Student: Which surface of the target, regulatory protein RecX from Micrococcaceae, does this 63-residue minibinder cover?

The target sequence is: MSQEKTPEEHRQTARNIILRQLSAAPKSRHQLTQKLVEREIPEDVIEEVLDRFEEVELIDDASFAEMLVRSRHRSKGLARRALSMELKQRGIADHQAEAALEQVTDEDEWTTAHELVSKKLSRASIPSSSDPAERKQRDRMVRRLVGMLSRKGYPSGLAFSVVTDAMNAADLDHLDE

The starting binder is: MSKKEKLKKLFENAAKEFGLDEETVDLLYKIMKNRSKQIKNKKDEKKFYKIIKRIKKPLKKNL

Here is the predicted structure of the unmutated complex.
Amino acid sequence: MSQEKTPEEHRQTARNIILRQLSAAPKSRHQLTQKLVEREIPEDVIEEVLDRFEEVELIDDASFAEMLVRSRHRSKGLARRALSMELKQRGIADHQAEAALEQVTDEDEWTTAHELVSKKLSRASIPSSSDPAERKQRDRMVRRLVGMLSRKGYPSGLAFSVVTDAMNAADLDHLDE
Amino acid sequence: MSKKEKLKKLFENAAKEFGLDEETVDLLYKIMKNRSKQIKNKKDEKKFYKIIKRIKKPLKKNL
């Protein structure tokens, strides 16, 4: 049987674990708690040490939430619904999640969704809205693009509006040529 | 002395006061260096300097 660690030895181990985690990437308090539990740090030590890290603001869930929302909206095009789920998975309190999500407005969601769809359309032959023979292909494309936006958390009404607008803009470009 | 070197020295002084080893000091330095790359407004700057000031003072022990 190994020697039993003192509370101070547990605190030193916990501090080192937390610092290593934070040096690699931003972390929420919940993520750090999960890691310390995995490493068998006693619960009272976990809470004591994390409270001190919050006191000196080395842990800051509000800042973590802001960074996650900004990063995931930019890099993955996630809408607020999907961003909210990621924040909840990381243990962010509702009020901090709501504050962080304010960075993404309705206009931002529309713009990002439109960019995602337009990129997909730039590589596609778009079935004509004026040709009845192509109607089934166009409907299938609409459903596919709406599905892509749904998986990124966009509301269905917004997704349909974006897809319709982007496809209609492509029709007008063809008529003007 | 560069701002980087001043920051590291502040961390080393605080770490010695609390008995932290060189690996711990290096980790603190990396954390603060990464956060300075993400400072985008005056509120973020104030948070950064608050952390530095508190690290220059003894951390509360066993409180």

Tutor: It covers a helical face where target Leu19 and Leu22 lie beside Arg20 and Ser23, and a largely acidic stretch from target Glu55 to Asp60. The binder meets these with its second and third helices. All structures and binding outcomes here are computed predictions, untested by experiment.

Student: Taking the starting binder as the current lead, explain what Leu27 to Glu with Lys61 to Asp does to binding.

Tutor: It impairs predicted binding. Leu27, in helix 2, rests against target Leu19 and Arg20, while Lys61, in helix 3, has no stable partner. The mutant cannot be placed reliably on the target. A charge beside a leucine is a plausible cause, though the mutations are not separated.

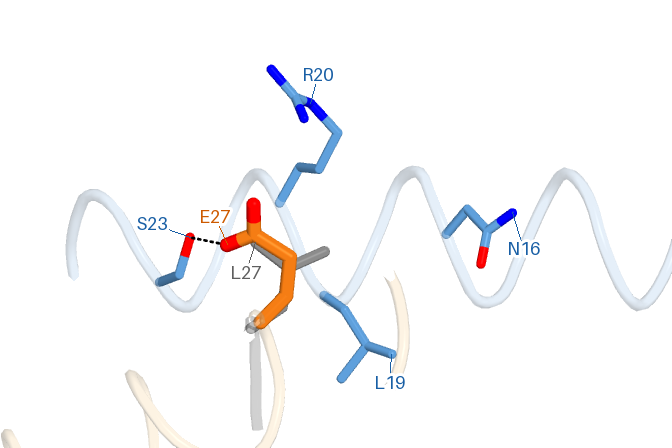
Leu27 to Glu, with the old side chain gray, the new one orange, and target Asn16, Leu19, Arg20 and Ser23 blue. Only one of the repeated predictions is pictured each time, with dashes for its possible hydrogen bonds; a bond that most other predictions lack is treated as absent in the text.

Student: What consequence does Lys30 to Gln have?

Tutor: Essentially none is predicted. Lys30, in helix 2, grazes target Ser23. Glutamine sits more snugly against it, to no evident benefit, so the current lead stays.

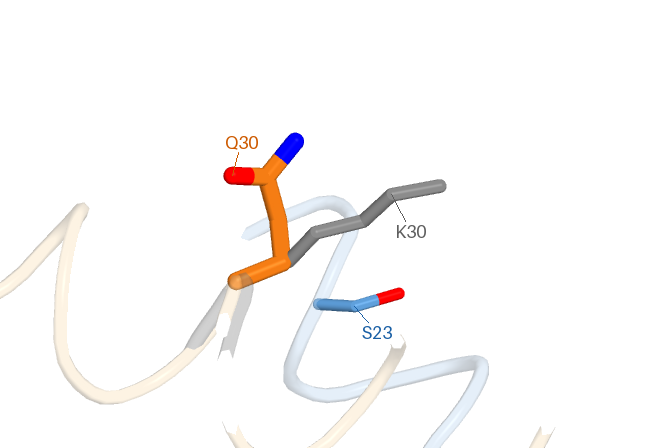
Lys30 to Gln beside target Ser23.

Student: Should the Ile31 to Met mutant bind worse than the current lead?

Tutor: Yes, it is predicted to. Ile31, in helix 2, nestles against target Leu19, Leu22 and Ser23, and methionine leaves the binding arrangement uncertain. Both are hydrophobic, so shape probably matters here too.

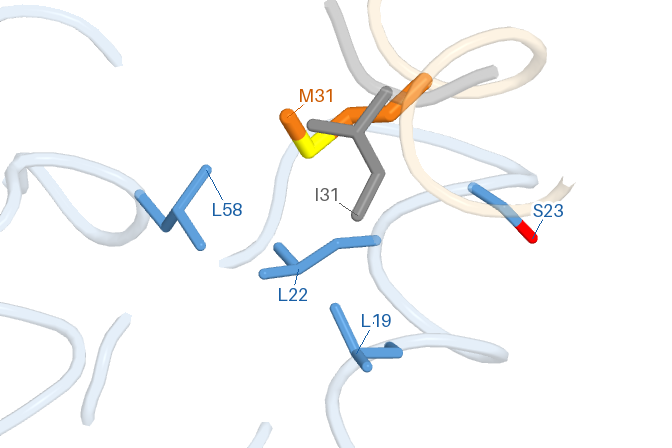
Ile31 to Met among target Leu19, Leu22, Ser23 and Leu58.

Student: Would binding be better or worse after Leu59 to Phe?

Tutor: Neither, it is expected to be similar. Leu59, in helix 3, has no lasting contact, whereas phenylalanine reaches target Arg11, Glu48, Val49 and Arg52. Binder Arg54 also gains contact with target Arg52, and binder Lys56 hydrogen-bonds to target Gln12. Why these additions bring no gain is unclear, and the mutation is dropped.

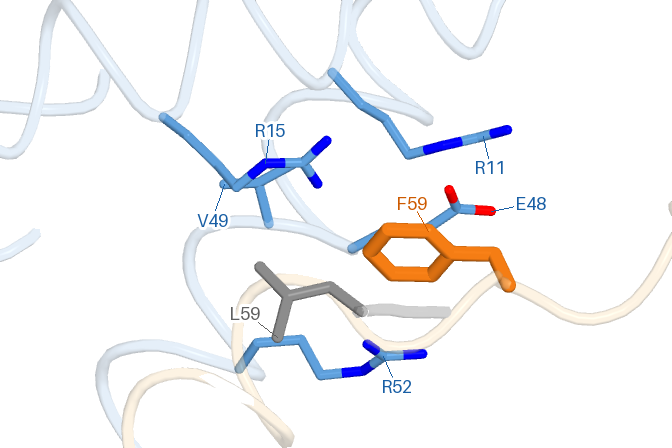
Leu59 to Phe near target Arg11, Glu48, Val49 and Arg52, with the old binder overlaid on the new pose.

Student: Explain what Ile31 to Pro with Lys61 to Arg does.

Tutor: It greatly impairs predicted binding, and no dependable complex emerges. Proline probably disturbs helix 2 as well as removing isoleucine's fit against the target leucines. The change at noncontacting position 61 keeps its charge and seems a less likely cause.

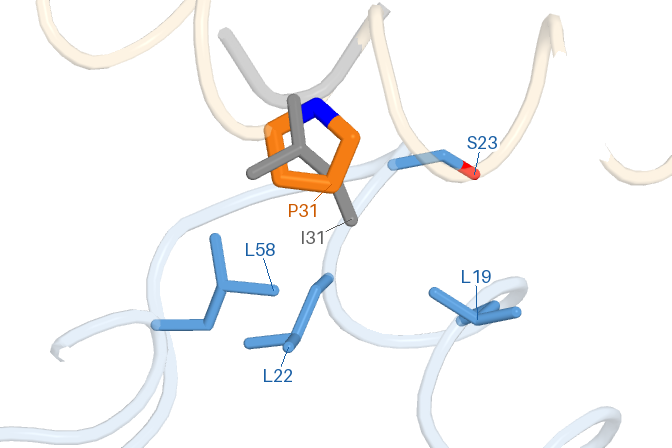
Ile31 to Pro among target Leu19, Leu22, Ser23 and Leu58.

Student: What follows from Lys50 to Arg with Lys61 to Asp?

Tutor: Predicted binding becomes stronger, and this mutant is now the current lead. In helix 3, Lys50 lies against target Glu57 and forms a salt bridge with it. Arginine keeps the bridge, perhaps with better geometry, while position 61 still has no steady contact. Neither mutation can take sole credit, but Asp61 appearing here points to Glu27 as the earlier problem.

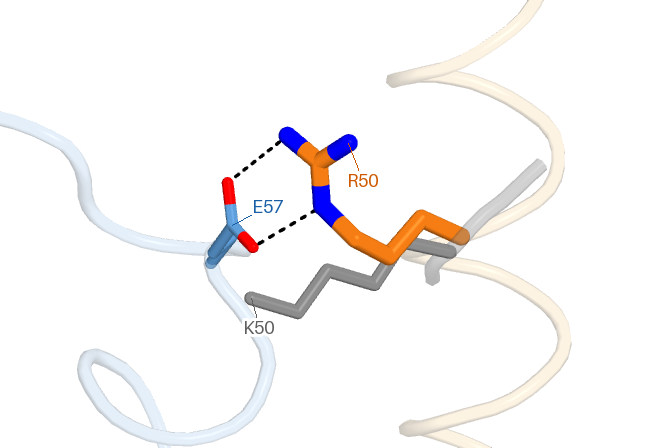
Lys50 to Arg beside target Glu57.

Student: In deciding what to keep, should we expect worse binding from Arg35 to Ala with Arg54 to Lys?

Tutor: Yes, the prediction is worse. Arg35, in helix 2, hydrogen-bonds to the backbone of target Glu57 and Leu58 and leans on that leucine. Alanine loses all of this. In helix 3, Lys54 preserves arginine's contact with target Val56 and salt bridge to Glu57, so the loss probably arises at position 35.

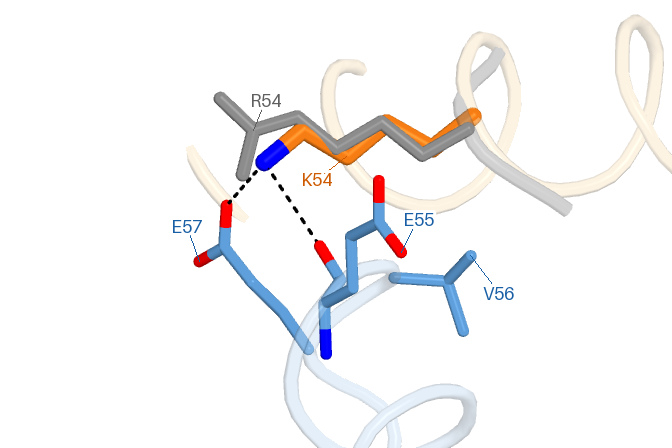
Arg54 to Lys beside target Glu55, Val56 and Glu57.

Student: Is binding better or worse after Ile31 to Thr with Ile55 to Trp?

Tutor: Far worse in the prediction, with no trustworthy placement. Threonine puts a polar group where Ile31 meets the target leucines. Tryptophan may crowd the spot where Ile55, in helix 3, touches target Val56 and Leu58. Either or both could be responsible.

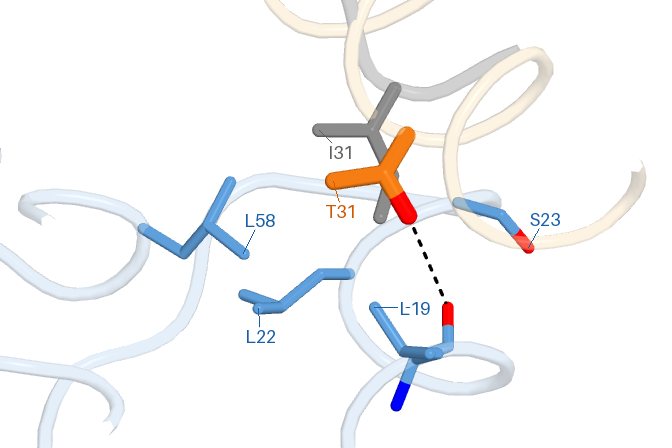
Ile31 to Thr among target Leu19, Leu22, Ser23 and Leu58.

Student: Explain what Pro58 to Ala does.

Tutor: It enhances predicted binding and joins the current lead. Pro58, in helix 3, presses on target Val56, which alanine only brushes. However, binder Lys30 now settles against target Ser23, and binder Arg54 hydrogen-bonds to the backbone of target Glu55. Removing proline may allow a more regular helix that seats better.

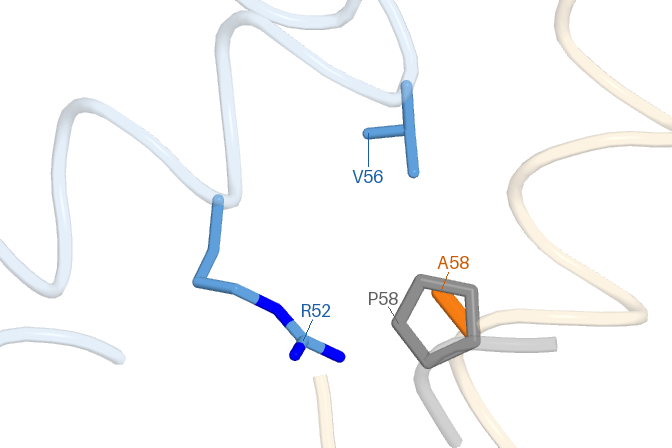
Pro58 to Ala near target Arg52 and Val56.

Student: What consequence does Lys47 to Glu with Leu63 to Ile have?

Tutor: Modelled binding becomes much weaker. Lys47, in helix 3, forms a salt bridge with target Asp60 and a hydrogen bond with target Ser63. Glutamate loses both and may be repelled. The binder's terminal Leu63 lies against target Phe53 and Val56, its backbone hydrogen-bonding to target Arg15, whereas isoleucine merely skims that arginine. Both losses may contribute.

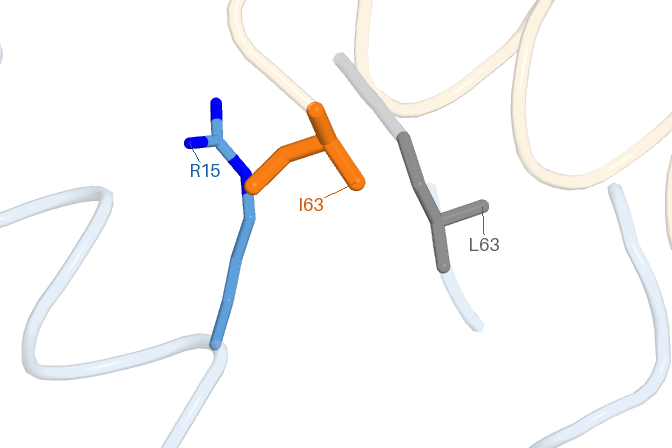
Leu63 to Ile near target Arg15, with the old binder overlaid on the new pose.

Student: Should Leu27 to Lys with Ile31 to Val bind worse than the current lead?

Tutor: Yes, far worse by prediction, and its position on the target is unresolved. Both original residues cover target Leu19. Adding a charge at one and shortening the other probably undermines that shared hydrophobic patch.

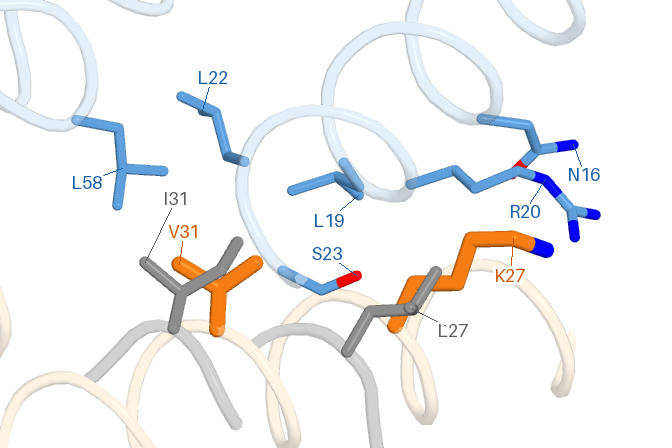
Leu27 to Lys and Ile31 to Val around target Leu19, Arg20, Leu22 and Ser23.

Student: Would the current lead, as it now stands, bind better or worse after Lys30 to Gln?

Tutor: Neither, the prediction is similar. Lysine already rests on target Ser23 and glutamine does likewise, so the charge seems unimportant. Lysine stays.

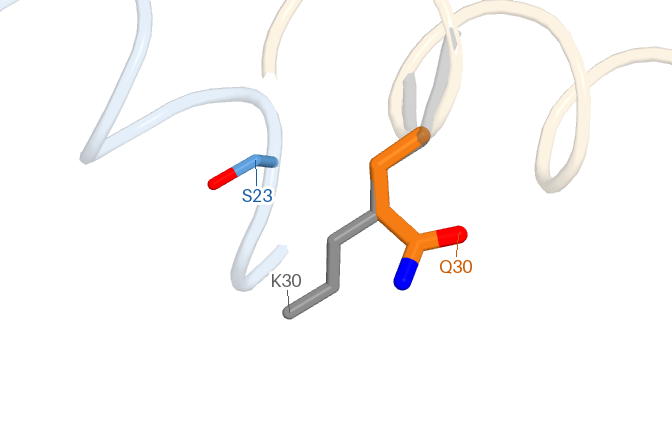
Lys30 to Gln next to target Ser23.

Student: Explain what Arg35 to Phe with Lys47 to Glu does.

Tutor: It severely impairs predicted binding, leaving no reliable complex. A phenylalanine side chain cannot supply arginine's hydrogen bonds to the target backbone, and glutamate would face the like charge of target Asp60. Their shares of the damage are unknown.

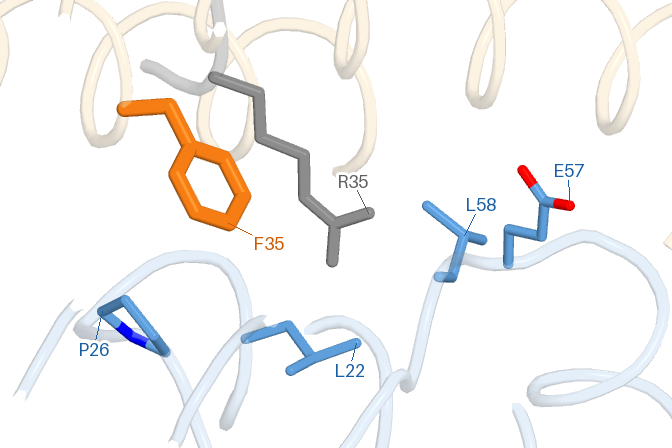
Arg35 to Phe near target Leu22, Pro26, Glu57 and Leu58.

Student: What happens with Leu27 to Ile and Leu63 to Ile?

Tutor: Predicted binding becomes much weaker. Ile27 keeps target Leu19 but loses Arg20, and Ile63 holds no stable contact. Binder Leu28 also lets go of target Leu19, and binder Ile55 of target Val56. Isoleucine branches closer to the backbone than leucine, which may spoil the fit at either site.

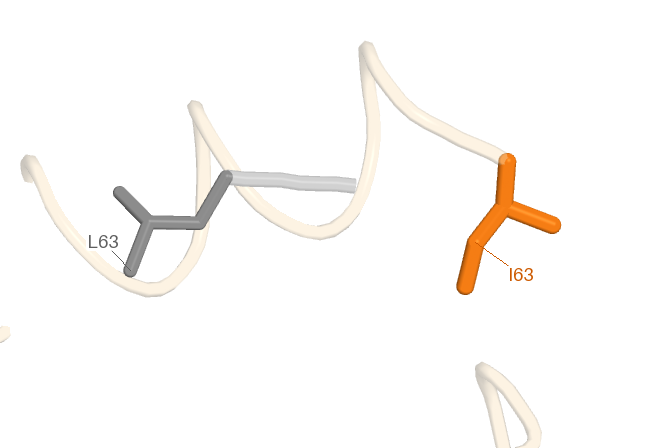
Leu63 to Ile, with the old binder overlaid on the new pose and no target residue near enough to draw.

Student: Should Leu63 to Glu bind worse than the current lead?

Tutor: Yes, it is predicted to be far worse. Glutamate loses the contacts with target Phe53 and Val56 and the backbone hydrogen bond to target Arg15. This lone mutation suggests that the last residue acts as a hydrophobic anchor, despite sitting in a loop.

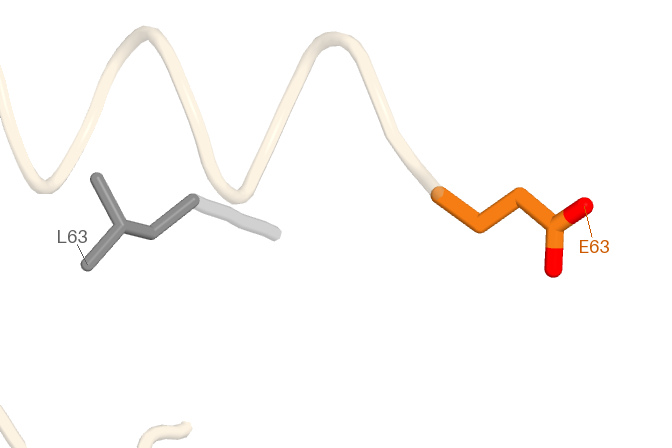
Leu63 to Glu, with the old binder overlaid on the new pose and no target residue within drawing range.

Student: Is binding better or worse after Val25 to Ile?

Tutor: Neither, it is expected to be similar. This helix 2 position makes no steady target contact with either side chain, and valine stays.

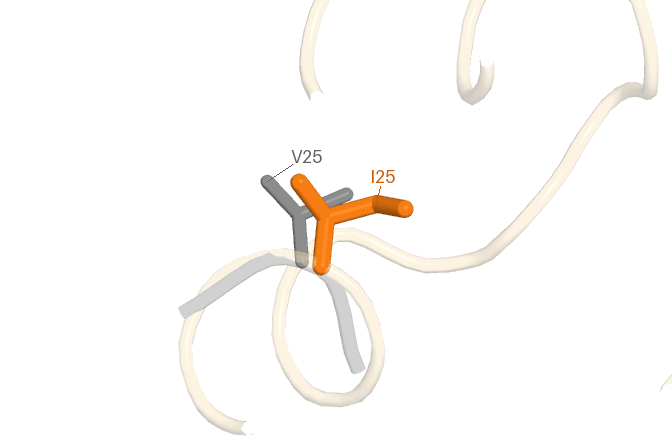
Val25 to Ile, with no target residue close enough to show.

Student: Explain what Lys3 to Ile with Arg54 to Lys does.

Tutor: It enhances predicted binding, and both mutations enter the current lead. Position 3, in helix 1, engages the target neither before nor after. Lys54 keeps arginine's contacts with target Glu55, Val56 and Glu57. Binder Asn62 gains a hydrogen bond to target Gln12, while binder Asn34 loses one to the backbone of target Ser23. That exchange does not clearly explain the gain.

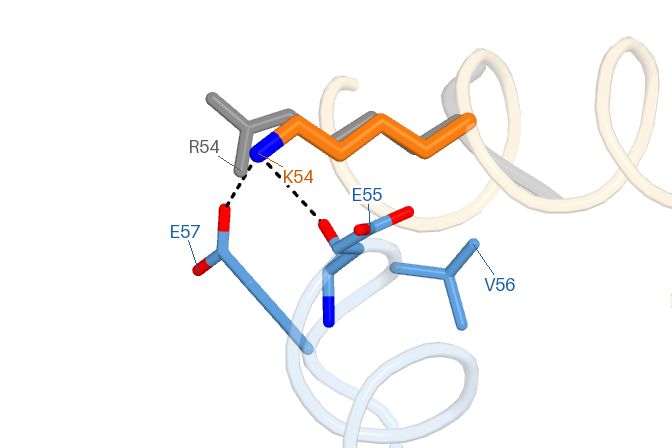
Arg54 to Lys alongside target Glu55, Val56 and Glu57.

Student: What consequence does Lys30 to Gln with Gln38 to Arg have?

Tutor: Predicted binding is about unchanged, so neither is kept. Gln30 eases away from target Ser23, while Arg38, in helix 2, reaches target Met67 where glutamine has no partner. Binder Asn34 regains its hydrogen bond, but binder Lys40 approaches the like-charged target Arg74. These effects may cancel.

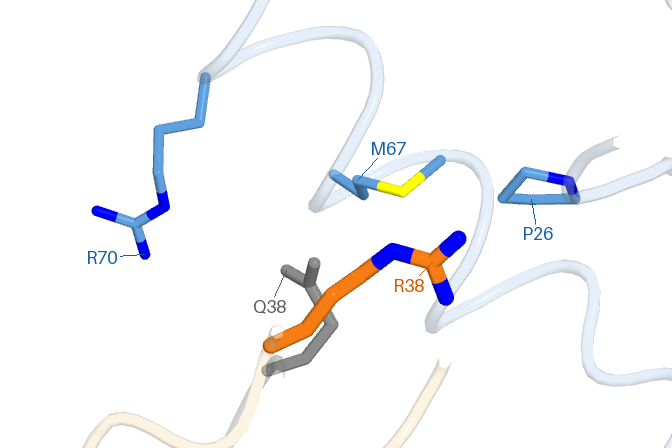
Gln38 to Arg near target Pro26, Met67 and Arg70.

Student: Should Leu27 to Ile with Lys47 to Gly bind worse than the current lead?

Tutor: Yes, far worse in the prediction, with no convincing bound arrangement. Glycine has no side chain to reach target Asp60 or Ser63 and may loosen helix 3. Isoleucine may also fit poorly against target Leu19 and Arg20.

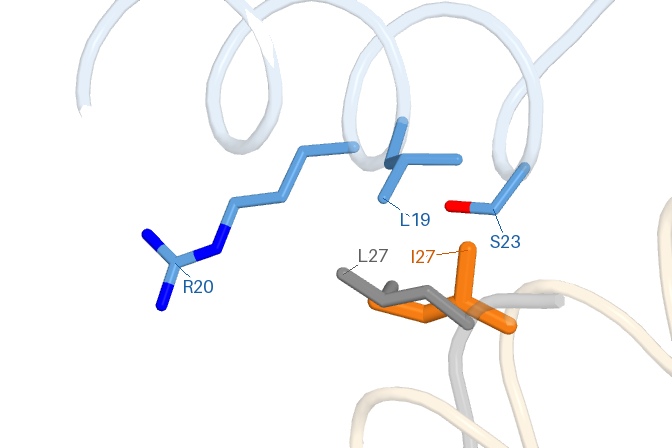
Leu27 to Ile beside target Leu19, Arg20 and Ser23.

Student: Which design comes out best overall?

Tutor: The one carrying Lys3 to Ile, Lys50 to Arg, Arg54 to Lys, Pro58 to Ala and Lys61 to Asp. It is predicted to bind far better than the start, with a confidently modelled interface.

Its sequence is: MSIKEKLKKLFENAAKEFGLDEETVDLLYKIMKNRSKQIKNKKDEKKFYRIIKKIKKALKDNL

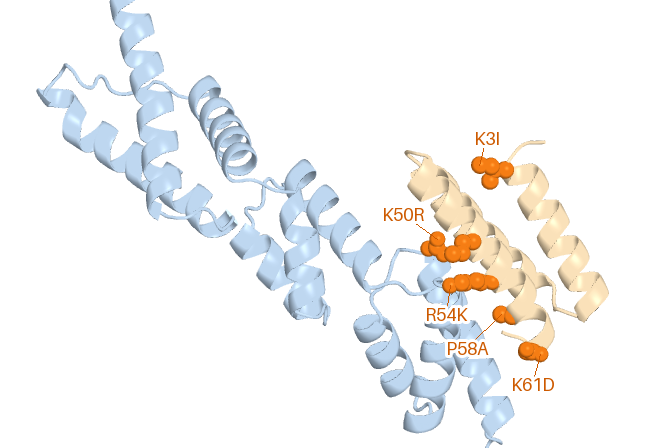
The final complex, with the target pale blue, the binder pale orange and the side chains that differ from the start as orange spheres.

Student: What does this target want from a binder?

Tutor: The predictions favor closely fitting hydrophobic side chains: binder Leu27, Leu28 and Ile31 around target Leu19, binder Ile55 against target Val56 and Leu58, and binder Leu63 on target Phe53. The evidence is most direct at positions 31 and 63, where single mutations weaken predicted binding.

Along the acidic stretch they favor positive hydrogen-bond donors: binder Arg35 at the target's loop backbone, binder Lys47 at target Asp60, and binder Arg50 and Lys54 at target Glu57. They also prefer alanine to proline at binder position 58.

They argue against charged, polar or reshaped side chains at the hydrophobic anchors, and against removing or reversing the charges at binder positions 35 and 47, though much of that evidence comes from paired mutations. Extra contacts at the rim do not necessarily improve predicted binding.